Engineer: A methionine on a loop stands out at this site, beside a hydrophobic patch on neighboring helices. The target is a putative BTB/POZ domain protein from Trichinella nativa.

Target sequence: MADSQDDLSTSAEECSPVNQNCILMRTAQRLEEFYRKGLMCDVCLITGHKRIQAHRVVLAAASDYFHALFTTNMKESLSDEVHIGSIDPDILEAIITYCYSGVIEVNEMNVENLFQGASMLQVPSVVDRCSELLIEKLHPSNCIGIRSFADRNGCDVLMDAAEKFVYVSK

Starting minibinder, 80 residues: GRERISKEEIARLLRKLIRIDDDAEARRAARAFVEYALERVEGDPEVKKHLRKLKFMLTFEYPLEEIKGYMEKFLKFLEQ

Folding the sequences together gives this model.
Amino acid sequence: MADSQDDLSTSAEECSPVNQNCILMRTAQRLEEFYRKGLMCDVCLITGHKRIQAHRVVLAAASDYFHALFTTNMKESLSDEVHIGSIDPDILEAIITYCYSGVIEVNEMNVENLFQGASMLQVPSVVDRCSELLIEKLHPSNCIGIRSFADRNGCDVLMDAAEKFVYVSK
Amino acid sequence: GRERISKEEIARLLRKLIRIDDDAEARRAARAFVEYALERVEGDPEVKKHLRKLKFMLTFEYPLEEIKGYMEKFLKFLEQ
Repeated sequence: MADSQDDLSTSAEECSPVNQNCILMRTAQRLEEFYRKGLMCDVCLITGHKRIQAHRVVLAAASDYFHALFTTNMKESLSDEVHIGSIDPDILEAIITYCYSGVIEVNEMNVENLFQGASMLQVPSVVDRCSELLIEKLHPSNCIGIRSFADRNGCDVLMDAAEKFVYVSK
Repeated sequence: GRERISKEEIARLLRKLIRIDDDAEARRAARAFVEYALERVEGDPEVKKHLRKLKFMLTFEYPLEEIKGYMEKFLKFLEQ
């Protein structure tokens, strides 16, 4: 039985991180379960051949794109269907699943599409993970190509790393 | 299944790709091959790993000589 009010070593912050983590983890686990089982979903994302049932509040919490869509565009936010045609269906599903699970696989096969999809949906943690993979993979054979990718996508962190690598590799 | 590709067909296509001398043509053909094959390979993680590496080299603009060198390595794997 955990309770943040029972923390005798109270710091300047009133809530103990341990107590917040217990209820937040339970809530996240239940929301992920609801997602997997399709329970209490209030929106359906339509993309190509896929229909993804989800919860507006989870999407808005994880994505600035959905945050804006569901909180500032009331007319569009009343529809139970949202069409997203510019993102590969498997990439969209991976990002939506990440919003619930916090887990996403980034690899050489998906990094380009995942970066672009996460950028469009404004999920910076996924964009950062894609950038980390590309930085890890920097090599004299690919540093010009990675720099070009960073430039096309406006990614300053990746651009800085790629340019530094190109300069040092001269 | 009806959308599957065999190791023998992958090897045959790789041999064709290696022979393309024009840089732009070779890259276009290689990317089309990789996308086609990745959609159709199943149950063979080593074949998928090689295809993923080839896709990465194409996306991030490795020199064609290195891409073809990797295709030769992939061919050896397929023919063992």

Analyst: All structures here are computed, so every binding effect is a prediction and not a measurement.

Engineer: On the binder's third helix, Phe56 touches target Glu108, Leu134 and Lys137, while Phe60 meets target Val111, Leu134, Ile146 and Phe149. After F56M/F60A, is binding more or less avid?

Analyst: Far less avid, by prediction, with no reliable placement on the target. Methionine and alanine probably cannot fill the space of two aromatic rings.

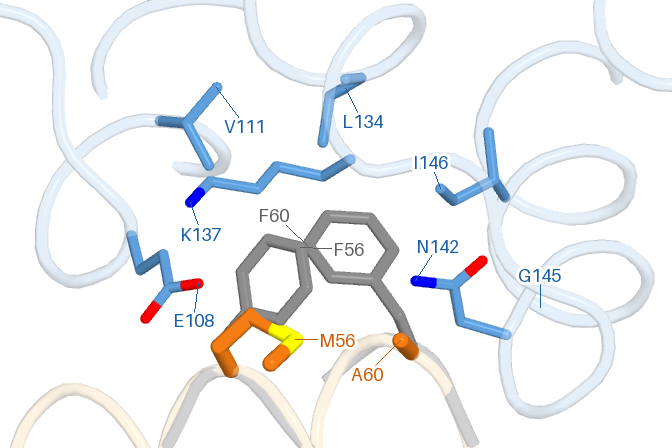
F56M/F60A on the earlier pose near target Val111, Leu134 and Ile146, with old side chains gray, new ones orange and target residues blue. Throughout, dashed lines are the polar contacts of just the one model drawn; the text follows the consensus of the predictions, so the two can differ.

Engineer: Binder Glu66, on the fourth helix, hydrogen-bonds to target Ser141. What would you expect from E66L?

Analyst: Expect weaker binding, and an uncertain pose. Leucine's side chain cannot hydrogen-bond, which may explain it.

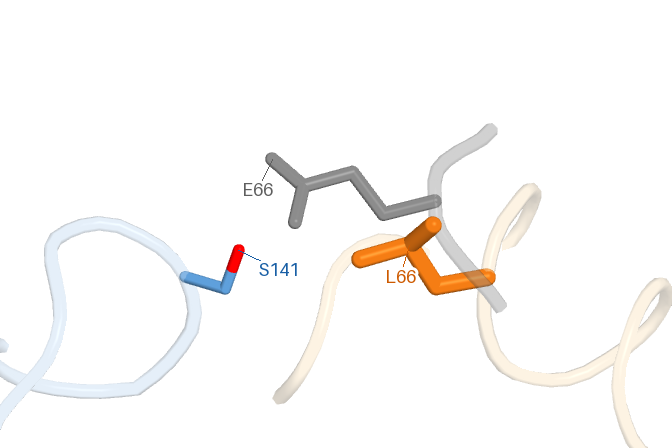
E66L beside target Ser141.

Engineer: Binder Pro63, in a loop, rests on target Ser141, and Phe56 on target Leu134 and its neighbors. Is F56R/P63N a good idea for binding?

Analyst: Predicted affinity drops sharply, and no convincing pose emerges. Arginine may sit poorly by target Lys137, or losing proline may loosen the loop.

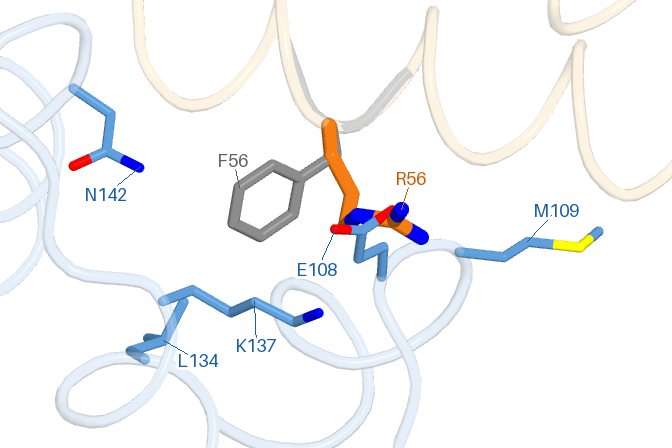
F56R/P63N on the earlier pose, showing position 56 near target Glu108, Leu134 and Lys137.

Engineer: Binder Leu38, on the second helix, touches target Met109, and Thr59, on the third, touches target Glu112. What is the expected outcome of L38F/T59V?

Analyst: Probably improved binding, so this becomes the parent sequence. Both contacts persist, and binder Phe56 now also reaches target Val111. A more hydrophobic face may pack better, though neither replacement can be credited alone.

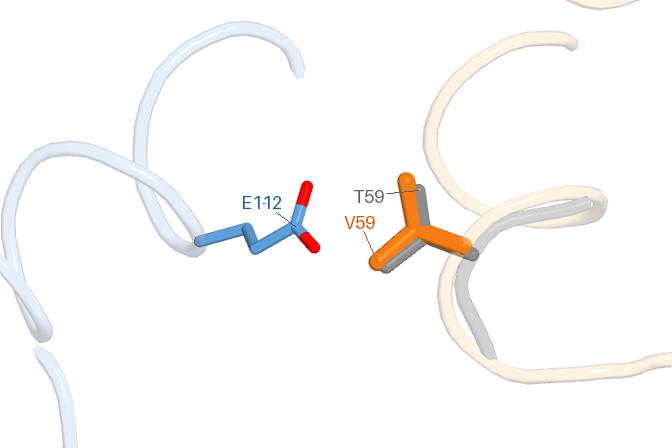
T59V, from L38F/T59V, beside target Glu112.

Engineer: The binder's Phe56 and Phe60 now share target Val111 and Leu134. Would F56L/F60Q bind more weakly or more strongly than the parent sequence?

Analyst: Much more weakly, the prediction says, without a dependable pose. Leucine is smaller and glutamine polar, so they likely cover the hydrophobic patch poorly.

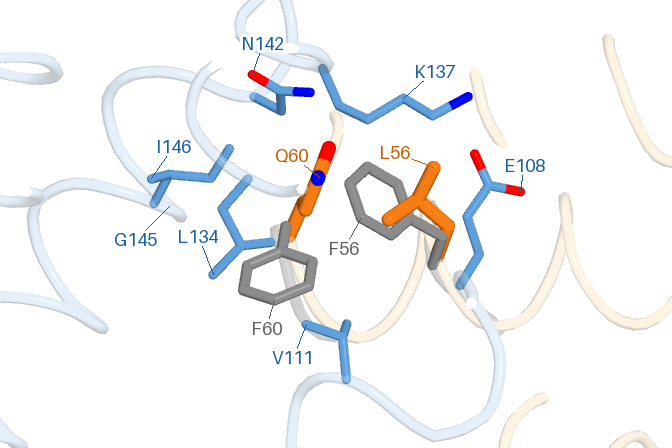
F56L/F60Q on the earlier pose near target Val111, Leu134 and Ile146.

Engineer: Binder Arg31, on the second helix, forms a salt bridge with target Glu112. Its loop residue Tyr62 touches target Ser141 and hydrogen-bonds to target Asn142. Does R31L/Y62E change avidity?

Analyst: Predicted binding looks unchanged, so the parent sequence stays. Leu31 has no lasting contact. Glu62 touches both of tyrosine's partners and takes over Glu66's hydrogen bond to target Ser141, while binder Arg52 gains contact with target Asn107. Gains and losses may cancel.

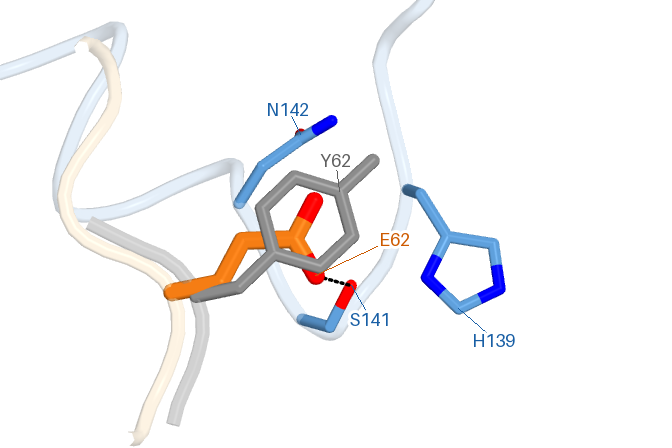
Y62E, from R31L/Y62E, near target Ser141 and Asn142.

Engineer: Binder Arg52, on the third helix, lies against target Met109. What would you expect from R52G?

Analyst: Expect stronger binding, and this becomes the parent sequence. Gly52 only grazes target Glu108 and Met109, but binder Lys53 gains a salt bridge with Glu108. Removing the long side chain may make room for that pairing.

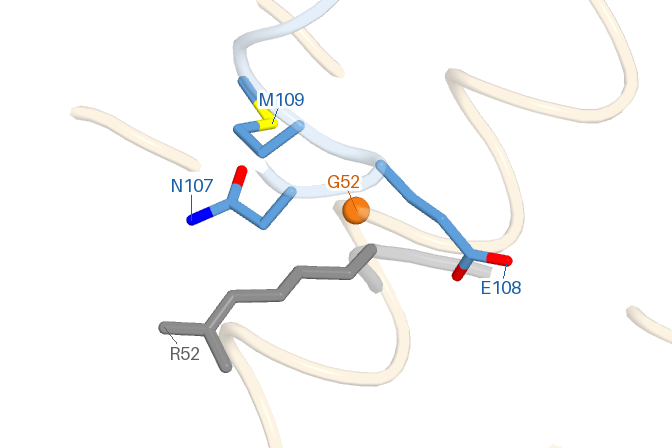
R52G near target Asn107, Glu108 and Met109.

Engineer: Binder Arg28, on the second helix, has no lasting target contact. Is R28A a good idea?

Analyst: Predicted binding holds steady, so it is not kept. Alanine also stays clear of the target.

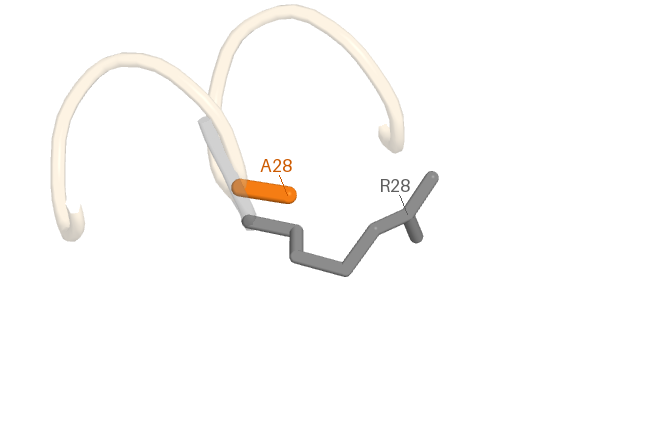
R28A, with no target residue close enough to draw.

Engineer: Binder Phe56 sits on the patch at target Val111 and Leu134, and Val59 against target Glu112. What is the expected outcome of F56N/V59K?

Analyst: Greatly diminished binding is predicted, with no trustworthy pose. Lysine could in principle pair with Glu112, but two polar replacements probably sacrifice too much hydrophobic packing.

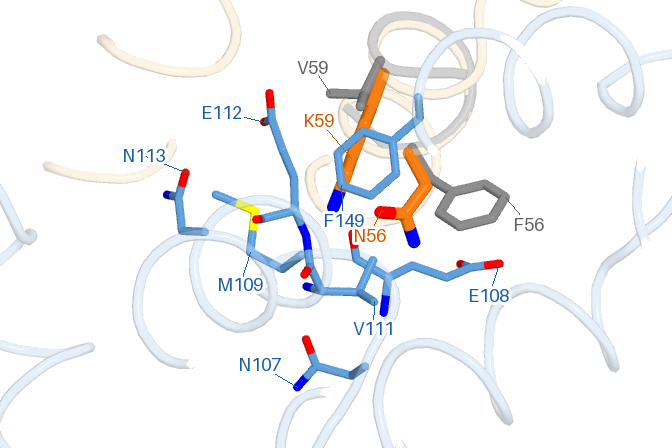
F56N/V59K on the earlier pose near target Glu108, Val111 and Glu112.

Engineer: Binder Phe38 and Lys55 both touch target Met109, and Lys55, on the third helix, hydrogen-bonds to its backbone. Would F38Y/K55E bind more weakly or more strongly?

Analyst: More weakly, by prediction. Both new residues still touch Met109, but the hydrogen bond disappears and Glu55 sits near target Glu112. Like charges probably repel, though tyrosine's share is unknown.

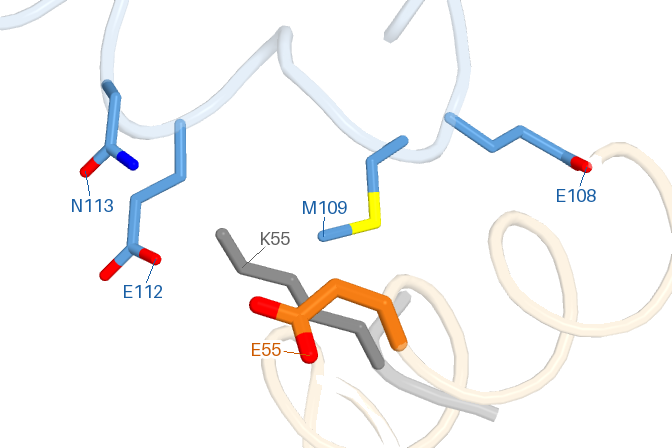
K55E, from F38Y/K55E, near target Met109 and Glu112.

Engineer: Binder Val59 meets target Glu112, and Phe60 the patch including target Ile146 and Phe149. After V59N/F60D, is binding more or less avid?

Analyst: Far less avid in the model, which finds no settled pose. Burying aspartate's charge among hydrophobic side chains is likely costly, and asparagine may add to the loss.

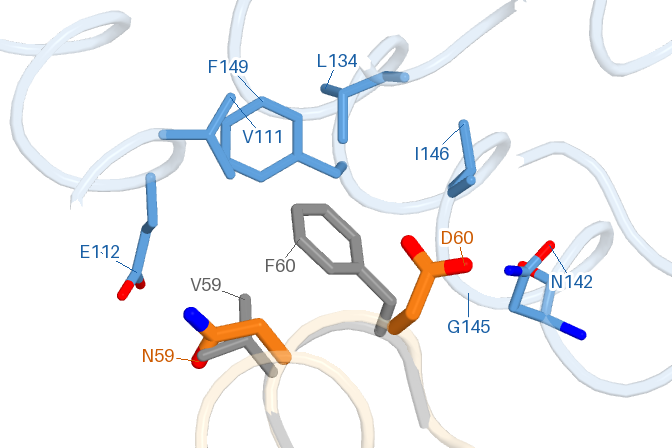
V59N/F60D on the earlier pose near target Glu112, Ile146 and Phe149.

Engineer: What would you expect from K55S alone, at the binder lysine that touches target Met109 and bonds to its backbone?

Analyst: Expect weaker binding. Serine hardly reaches Met109, and the hydrogen bond is gone. Together with the glutamate design, this suggests that both lysine's reach and its amino group matter.

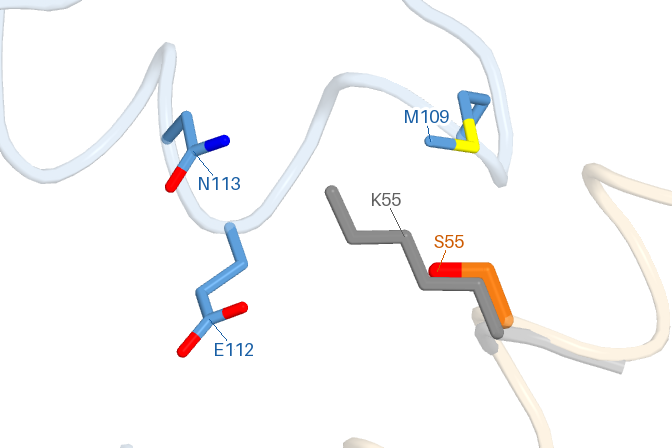
K55S near target Met109, Glu112 and Asn113.

Engineer: On the binder's second helix, Glu35 has no lasting target contact and Phe38 touches target Met109. Is E35K/F38V a good idea?

Analyst: Predicted affinity rises, making this the parent sequence. Val38 still touches Met109, Lys35 makes no stable contact, and binder Glu61 loses a salt bridge with target Arg152. These contacts do not explain the gain.

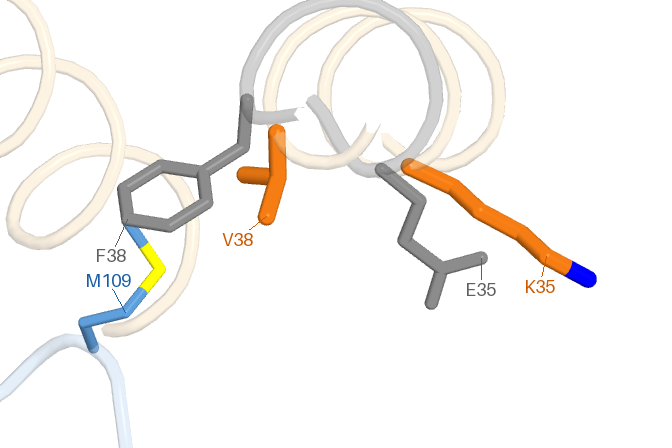
E35K/F38V with target Met109.

Engineer: Neither binder Gly1, at the chain's start, nor His50, on the third helix, stays in contact with the target. What is the expected outcome of G1S/H50Y?

Analyst: Probably unchanged binding, so the parent sequence stays. Neither new residue engages the target.

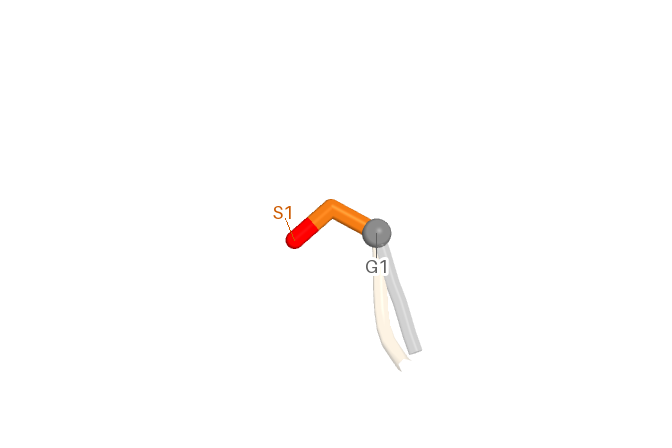
G1S, from G1S/H50Y, with no target residue in range.

Engineer: Binder Phe56 and Phe60 still cover target Val111 and Leu134. Would F56P/F60V bind more weakly or more strongly?

Analyst: Much more weakly, by prediction, with no credible pose. Proline probably disturbs the helix, and valine offers much less surface than phenylalanine.

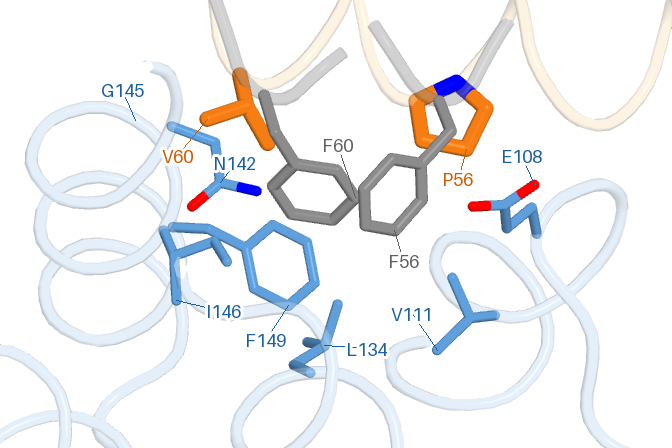
F56P/F60V on the earlier pose near target Val111, Leu134 and Phe149.

Engineer: Binder Gly1 and Arg28 have no regular partners on the target. After G1S/R28A, is binding more or less avid?

Analyst: Apparently neither, in the model. Both positions remain off the interface, and the pair is not kept.

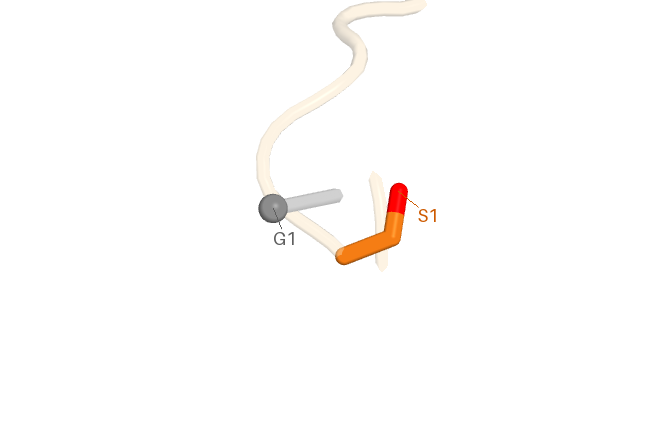
G1S, from G1S/R28A, with the old binder laid onto the new pose and no target residue in range.

Engineer: In this parent sequence, neither Arg2, near the chain's start, nor Arg31 holds a target contact. What would you expect from R2P/R31K?

Analyst: Expect roughly unchanged binding. Neither replacement gains a contact, so the parent sequence stays.

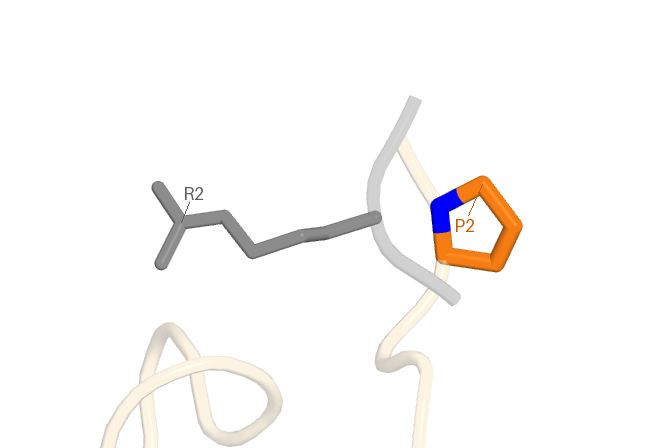
R2P, from R2P/R31K, with the old binder laid onto the new pose and no target residue in range.

Engineer: Which design is best overall?

Analyst: The one carrying E35K/L38V/R52G/T59V relative to the start. It is predicted to bind far better, with a confidently modelled interface.

Final sequence: GRERISKEEIARLLRKLIRIDDDAEARRAARAFVKYAVERVEGDPEVKKHLGKLKFMLVFEYPLEEIKGYMEKFLKFLEQ

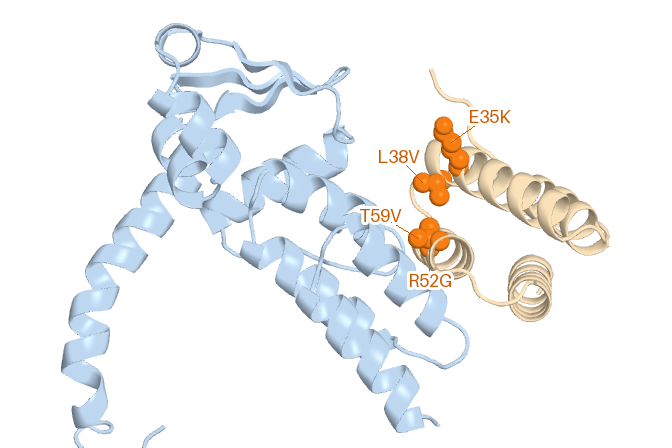
The final complex, target pale blue and binder pale orange, with side chains that differ from the start as orange spheres.

Engineer: What does this target want from a binder?

Analyst: The predictions favor aromatic rings at binder positions 56 and 60, covering target Val111, Leu134, Ile146 and Phe149. Every design replacing either fares far worse, although neither is replaced alone.

Around target Met109, they favor binder Lys55 bonding to the backbone and a hydrophobic residue at 38. They also favor glycine at 52, with binder Lys53 pairing with target Glu108. Valine at 59 and lysine at 35 belong to improved designs, but their separate contributions are unknown. At the polar edge, target Ser141 and Asn142 appear to suit hydrogen-bonding partners such as binder Glu66 and Tyr62.

They argue against small or polar replacements for the two rings, a short or acidic side chain at 55, and leucine at 66.